User: This nanobody is designed against a cullin neddylation domain-containing protein. How does it sit?

Target: MHLITHLAQFQEEGEQVEKKVEEDRRYFTQAAIVRIMKSRKTCKHTMLVNDVIDMAKGRFKPPVSLIKRCIEVLIEKGYLERNPDDADEYNYLA

Starting design: QVQLQESGGGLVQAGSSLRLACAATGSGIVVFDMGWYRQAPGKQRGMVAIIKANGGTKYADSVKGRFTISRDNAKNTVYLQMNSLKPEDTATYYCHALIFVFPGGRLYEGDYWGQGTQVTVSS

Here is the predicted structure of the unmutated complex.
């Protein structure tokens, strides 16, 4: 009885830690993109992805899908835009 | 509000070791490069060691081989292991961090400094 209750609490705590880790990784990835774009002003998609992965070394390996989703969020928030003349390129707005 | 808190300073004899720690705290922060700087009376503040977000390190020539910088990203904490201390290492040691702040506003990057911790090395 008591052991089963502790195991269920342990599983719930593990799920909260995983959600916190995922949230932290999203924040880190967004901040990294802004830092790179603020410095470069204009950046090809592949270069931006590589720079984010390099910046995350020693922390985690960001999946490309996470980086793409974070780029989309930052475009929606107005930090960067797709270059209207080159779909593979982003411009820093903020 | 973002704070950097140093610890681990003290008075030691030459040849001894000390380990400094600095934790960055605050709501909605992402900590990138961190480092240690030092200032002795009558001198300018100078770089001691930097550790980049990706783990790359840089050291002042005067401390290479004796000091080691490291970080714990889960705790937003930087450490400086100081071995073979010399009287010339006597200084106030300051923590520095590049920090982005998220909640409640636009992304903002800033340079943050701790209050400093005294290291005194006697002969």
């Amino acid at each position: 009885m008591h052991l089963i209750t502790h195991l269920a609490q342990f599983q719930e705590e593990g799920e909260q830690v995983e959600k916190k880790v995922e949230e932290d990784r999203r924040y880190f990835t967004q901040a990294a993109i802004v830092r790179i774009m603020k410095s470069r002003k204009t950046c090809k998609h592949t270069m931006l992805v590589n720079d984010v992965i390099d910046m995350a070394k020693g922390r985690f390996k960001p999946p490309v899908s996470l980086i793409k989703r974070c780029i989309e969020v930052l475009i929606e928030k107005g930090y960067l835009e797709r270059n209207p003349d080159d779909a593979d390129e982003y411009n820093y707005l903020a | 509000q973002v704070q950097l808190q140093e610890s681990g300073g003290g008075l030691v004899q030459a040849g001894s070791s000390l380990r400094l720690a600095c934790a960055a705290t605050g709501s909605g922060i992402v900590v990138f490069d961190m480092g240690w700087y030092r200032q002795a009376p009558g001198k300018q503040r100078g770089m001691v060691a930097i550790i980049k977000a990706n783990g790359g390190t840089k050291y002042a020539d005067s401390v290479k081989g004796r000091f080691t910088i490291s970080r714990d990203n889960a705790k937003n904490t930087v450490y400086l292991q100081m071995n073979s201390l010399k009287p010339e290492d006597t200084a106030t040691y300051y923590c520095h961090a590049l920090i982005f702040v998220f909640p409640g506003g636009r992304l903002y990057e800033g340079d943050y400094w701790g209050q400093g911790t005294q290291v005194t090395v006697s002969s």

Expert: Every structure and outcome here is predicted rather than measured. Numbering runs sequentially along each chain.

The binder's Val30, Phe32, Phe100 and Phe102 cover a helical target surface including Tyr27, Phe28, Ala31 and Val34. Binder Asp33 forms a salt bridge with target Arg35, while Leu107 reaches target Tyr79.

User: What does Val101→Ile/Pro103→Ala do? Neither CDR3 residue touches the target steadily.

Expert: Computed binding goes up sharply, making this the reference for comparison. Neither replacement makes steady contact, but binder Leu98 now packs against target Arg35, and Glu109 pairs with target Lys38. The loop may settle differently, though neither mutation can be credited alone.

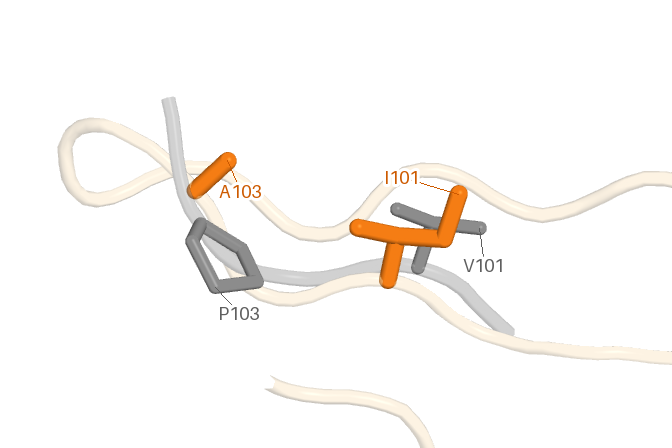
Val101→Ile/Pro103→Ala, with no target residue close enough to draw; close-ups show old side chains gray, new ones orange and target residues blue. Only one of the repeated predictions is pictured each time, with dashes for its possible hydrogen bonds; the discussion ignores those that don't recur across predictions.

User: And Asn54→Gln, where CDR2 rests on target Met55?

Expert: Computed binding holds level, so the reference stays. Glutamine only grazes target Asp54, Met55 and Lys57, suggesting that close packing here matters little.

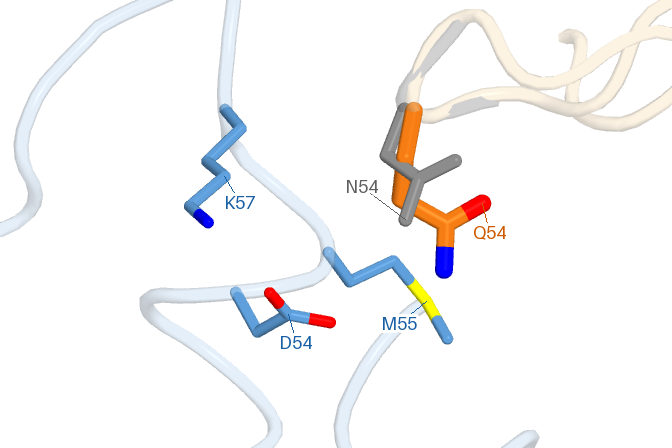
Asn54→Gln beside target Asp54, Met55 and Lys57.

User: What about Phe100→Ser/Leu107→Asn? Phe100 covers target Ala31, Val34 and Arg35; Leu107 meets target Gln30, Val34, Leu74 and Tyr79.

Expert: It comes out far behind in the prediction. Serine merely brushes Ala31, asparagine keeps only Val34 and Tyr79, and the salt bridge to target Lys38 disappears. Both polar replacements probably sacrifice hydrophobic burial.

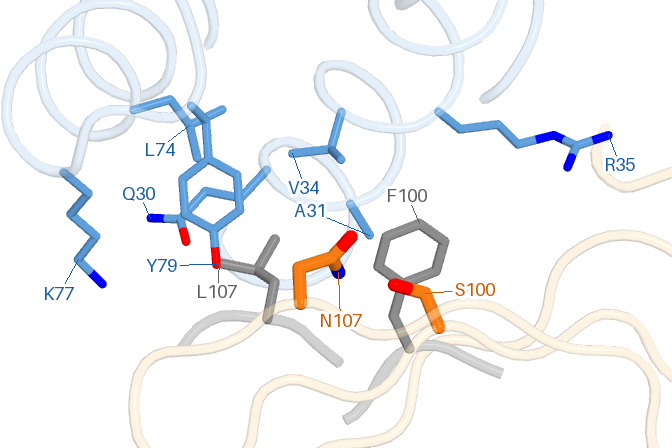
Phe100→Ser/Leu107→Asn near target Ala31, Val34, Arg35 and Tyr79.

User: Val31 hydrogen-bonds through its backbone to target Arg59. How does Val31→Ala fare?

Expert: Computed binding goes down steeply, and the binder cannot be placed reliably. Alanine has the same backbone groups, so valine's branched side chain may be supporting CDR1's shape.

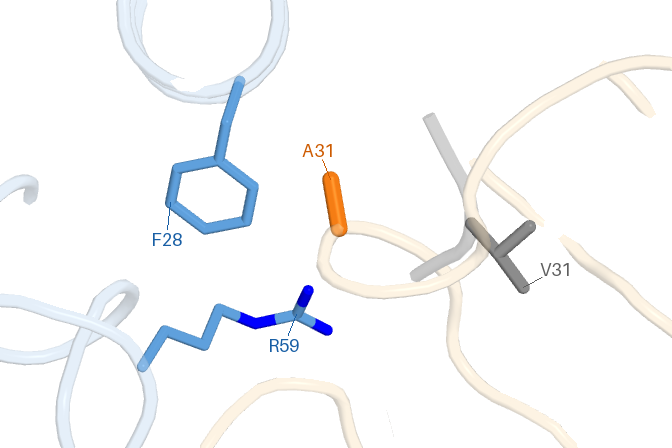
Val31→Ala, laid onto the reference pose, near target Phe28 and Arg59.

User: And Asp33→Asn, at the salt bridge with target Arg35?

Expert: That variant comes out behind in the prediction. Asparagine hardly reaches Arg35, although binder Asn73 gains a hydrogen bond to target Arg59. The two side chains are similar in size, so the lost charge is the likely cause.

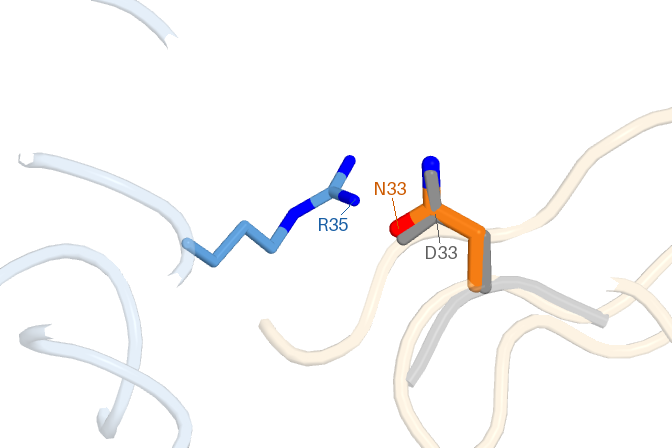
Asp33→Asn beside target Arg35.

User: What does Phe100→His do to the packing on target Ala31, Val34 and Arg35?

Expert: Computed binding goes down a long way. Histidine retains Ala31 and Arg35 but loses Val34. A smaller, more polar ring seems a poor cover for this largely nonpolar patch.

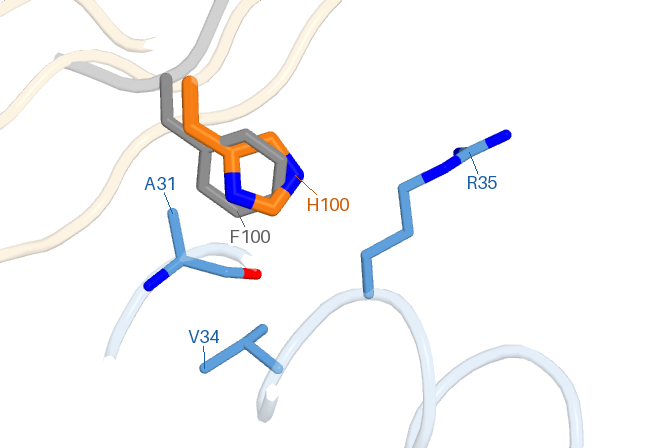
Phe100→His against target Ala31, Val34 and Arg35.

User: How about Val31→Ala/Glu109→Asp? The old residues bond to target Arg59 and Lys38, respectively.

Expert: This lands far behind in the prediction, in a different pose. Binder Ala31 has no steady contact, and Asp109 pairs with target Arg35 instead. Val31→Ala is damaging alone, so aspartate's effect is unclear.

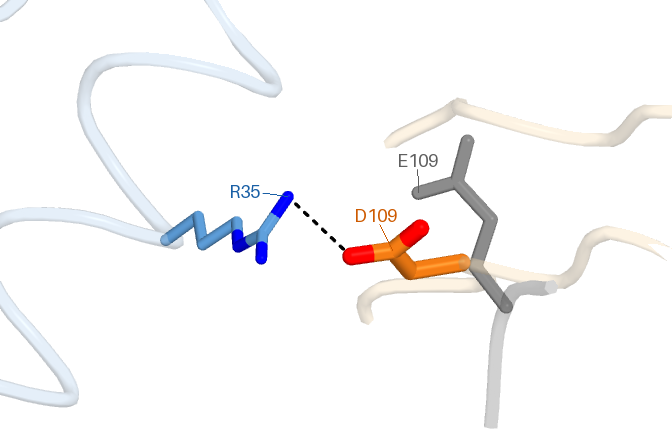
Glu109→Asp near target Arg35, with the old binder laid onto the new pose.

User: And Leu107→Ile? Leucine touches target Gln30, Val34, Leu74 and Tyr79.

Expert: Computed binding goes up, and this becomes the reference. Isoleucine keeps only the packing and backbone hydrogen bond with Tyr79, while binder Ala53 and Asn73 gain hydrogen bonds to target Arg59. The local contacts don't explain the gain; the whole binder may seat better.

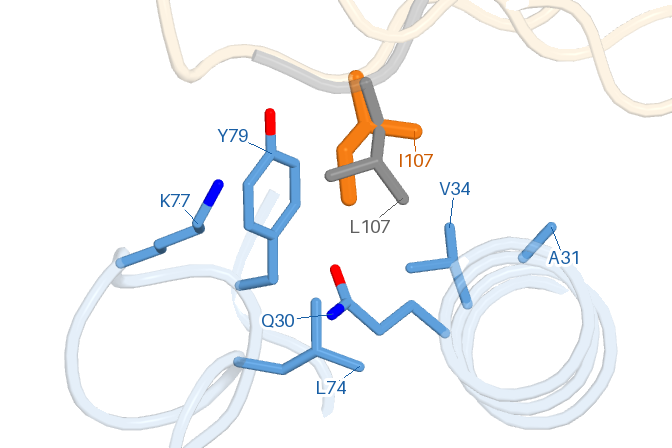
Leu107→Ile near target Gln30, Val34, Leu74 and Tyr79.

User: What of Val30→Leu/Phe32→Tyr? Val30 touches target Tyr27, Phe28 and Ala31; Phe32 sits among target Phe28, Ala31, Ala32, Arg35 and Met55.

Expert: The pair comes out well behind in the prediction. Tyrosine keeps those neighbors and adds hydrogen bonding to the target backbone, but leucine touches only Phe28. Binder Val31 loses its bond to target Arg59, and Phe102 loses some packing. The added bulk may displace CDR1.

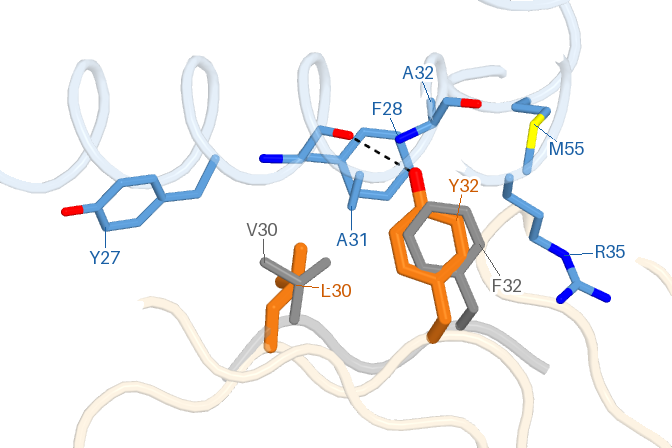
Val30→Leu/Phe32→Tyr among target Tyr27, Phe28, Ala31, Arg35 and Met55.

User: And Gly56→Ser/Ile107→Leu? Glycine has no steady contact, and isoleucine holds target Tyr79.

Expert: Computed binding goes down. Serine finds no steady partner, while leucine keeps Tyr79 and adds target Gln30. This fits the earlier preference for isoleucine, though serine may contribute.

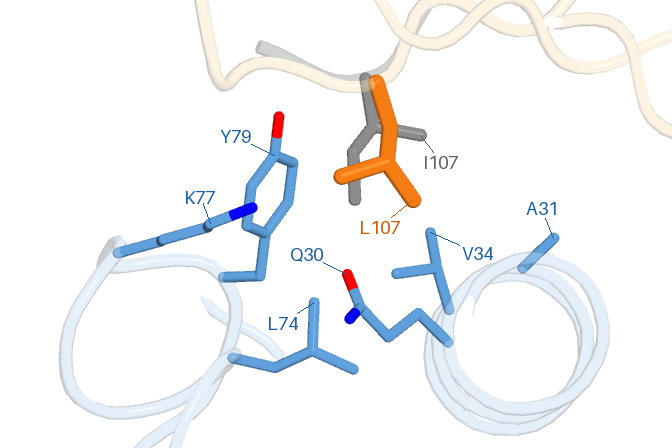
Ile107→Leu near target Gln30, Val34 and Tyr79.

User: Asn54 now hydrogen-bonds to target Asp54 and packs on Met55, while Gly105's backbone bonds to target Lys77. What about Asn54→Ile/Gly105→Phe?

Expert: There is a large drop in computed binding. The replacements pack against Met55 and Lys77, but both hydrogen bonds vanish, as do those from binder Ala53 and Asn73 to target Arg59. Hydrophobic bulk probably suits these polar edges poorly.

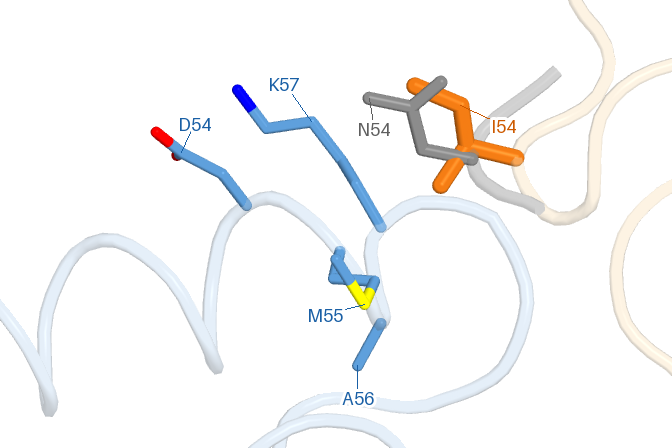
Asn54→Ile beside target Asp54 and Met55.

User: Does Arg106→Lys matter? Arginine just skims target Lys77 and Tyr79.

Expert: Computed binding is essentially unchanged, and arginine stays. Lysine only brushes Tyr79, consistent with a peripheral position that accepts either positive side chain.

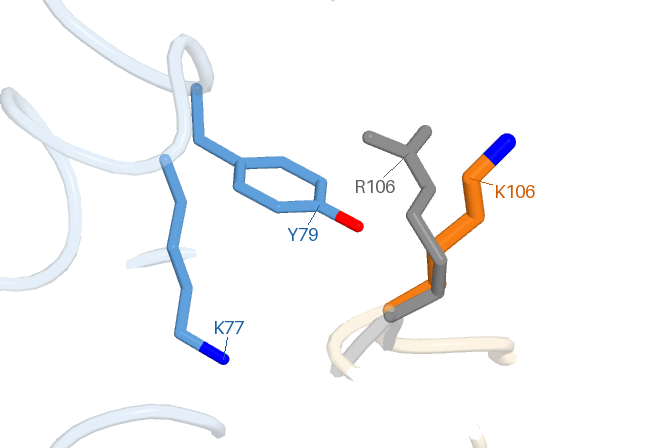
Arg106→Lys near target Lys77 and Tyr79.

User: And Phe32→Met, in the pocket of target Phe28, Ala31, Ala32, Arg35 and Met55?

Expert: It comes out ahead in the prediction and becomes the reference. Methionine touches the same residues, so the contacts alone don't explain it. A flexible hydrophobic chain may fit more comfortably than a rigid ring.

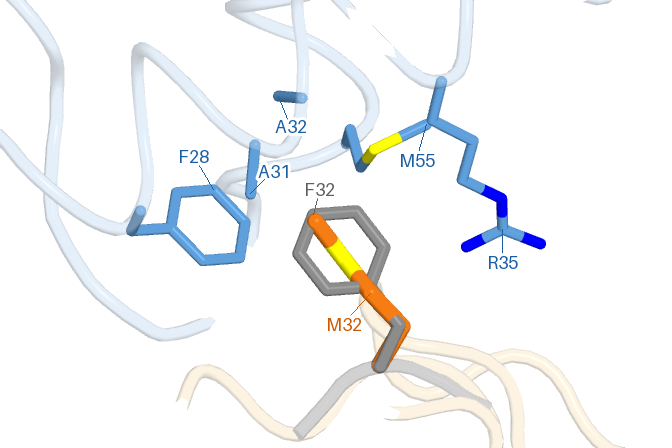
Phe32→Met among target Phe28, Ala31, Ala32, Arg35 and Met55.

User: What about Ala53→Met/Gly105→Ser? Their backbones bond to target Arg59 and Lys77, respectively.

Expert: Computed binding goes down, and both bonds are lost. Met53 packs against target Phe28, Met55 and Arg59, while serine makes only glancing contact. Binder Met32 loses target Phe28 and Ala32, so the two methionines may compete for space.

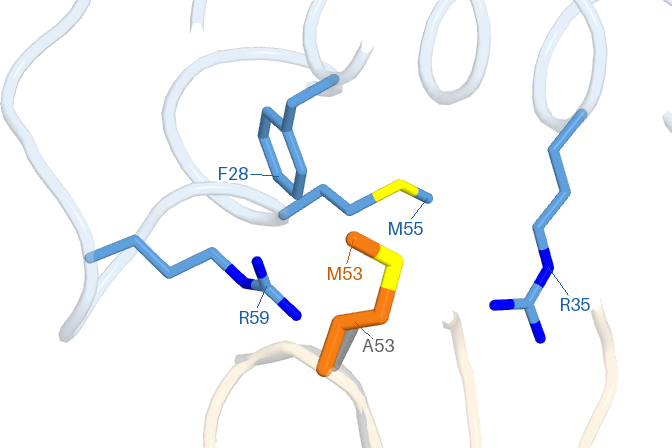
Ala53→Met near target Phe28, Met55 and Arg59.

User: How does Val30→Ile do against valine's neighbors, target Tyr27, Phe28 and Ala31?

Expert: The prediction is about even, so valine remains. Isoleucine keeps the same contacts, perhaps because it branches next to the backbone as valine does.

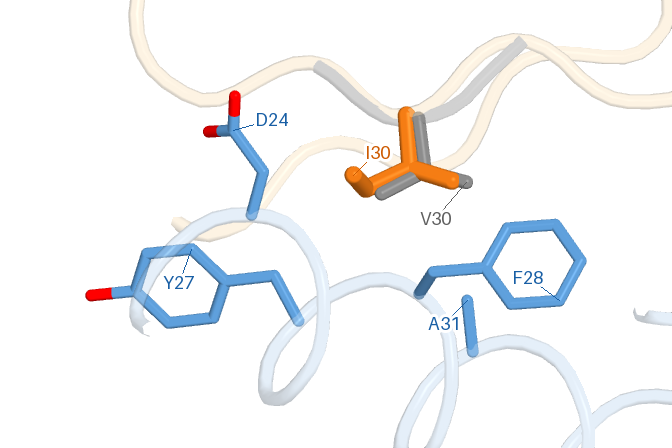
Val30→Ile beside target Tyr27, Phe28 and Ala31.

User: And Ala53→Pro/Phe102→Leu? Ala53 bonds to target Arg59, and Phe102 covers target Tyr27, Gln30 and Ala31.

Expert: This variant comes out behind in the prediction. Proline keeps the bond and adds packing on target Phe28 and Met55, while leucine loses Ala31. Reduced coverage may be responsible, though proline could also strain CDR2.

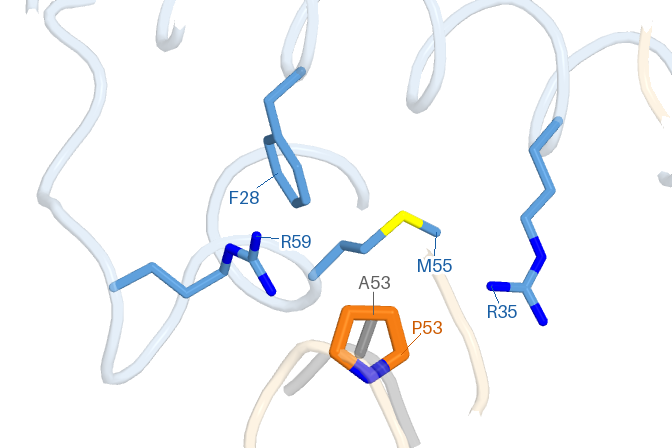
Ala53→Pro near target Phe28, Met55 and Arg59.

User: What happens with Met32→Glu/Phe102→Ile? Met32 fills the pocket by target Phe28 and Met55, and Phe102 lies on target Tyr27, Gln30 and Ala31.

Expert: Computed binding goes down heavily, with no dependable pose. Burying a charge in that mostly hydrophobic pocket is probably costly, even beside target Arg35, but losing the ring may also matter.

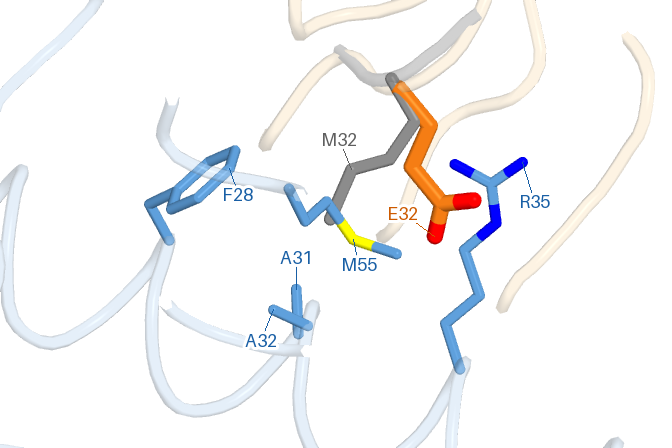
Met32→Glu, laid onto the reference pose, among target Phe28, Ala31, Arg35 and Met55.

User: And Phe100→Leu/Phe102→Leu? Together the rings span target Tyr27, Gln30, Ala31, Val34 and Arg35.

Expert: The prediction puts it far behind. Leu100 keeps only Ala31 and Leu102 only Tyr27, and binder Ala53 loses its bond to target Arg59. Leucines are apparently too small to cover this helix face.

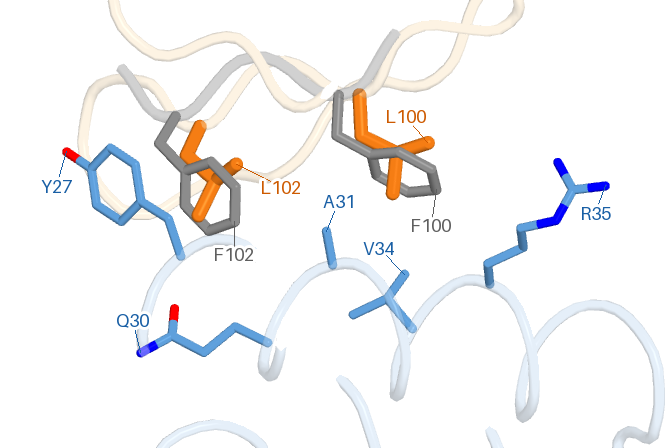
Phe100→Leu/Phe102→Leu against target Tyr27, Gln30, Ala31, Val34 and Arg35.

User: Which design is best overall?

Expert: The one carrying Phe32→Met/Val101→Ile/Pro103→Ala/Leu107→Ile. It comes out far ahead of the start in the prediction, with a confidently modelled interface.

Final design: QVQLQESGGGLVQAGSSLRLACAATGSGIVVMDMGWYRQAPGKQRGMVAIIKANGGTKYADSVKGRFTISRDNAKNTVYLQMNSLKPEDTATYYCHALIFIFAGGRIYEGDYWGQGTQVTVSS

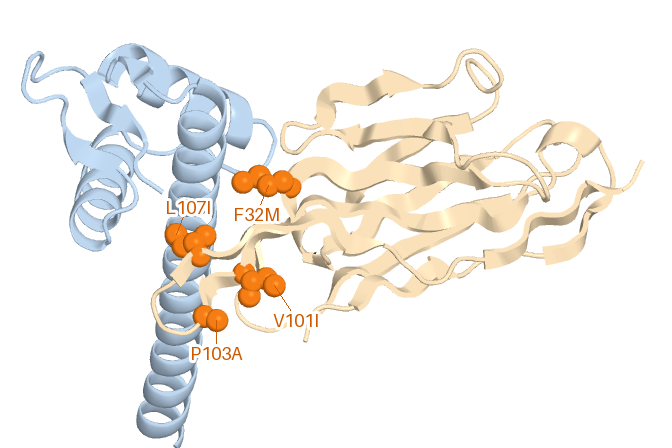
The whole final complex, with the target pale blue, the binder pale orange and side chains that differ from the start as orange spheres.

User: So what does this target want from a binder?

Expert: The predictions favor hydrophobic cover over the target helix running through Tyr27, Ala31 and Val34. On the binder, that means valine or isoleucine at 30, methionine at 32, and phenylalanines at 100 and 102, with firmer evidence for 100. Ile107 suits target Tyr79, and the Ile101/Ala103 pair appears to help indirectly.

Around that core, they favor binder Asp33 opposite target Arg35, and retain Glu109 opposite target Lys38. Binder Val31, Ala53 and Gly105 supply backbone hydrogen bonds to target Arg59 and Lys77.

Avoid shrinking Val31, neutralizing Asp33 or putting a smaller polar residue at 100. Charge at 32 and larger side chains at 53 or 105 also look unfavorable, though those appear only in paired mutations.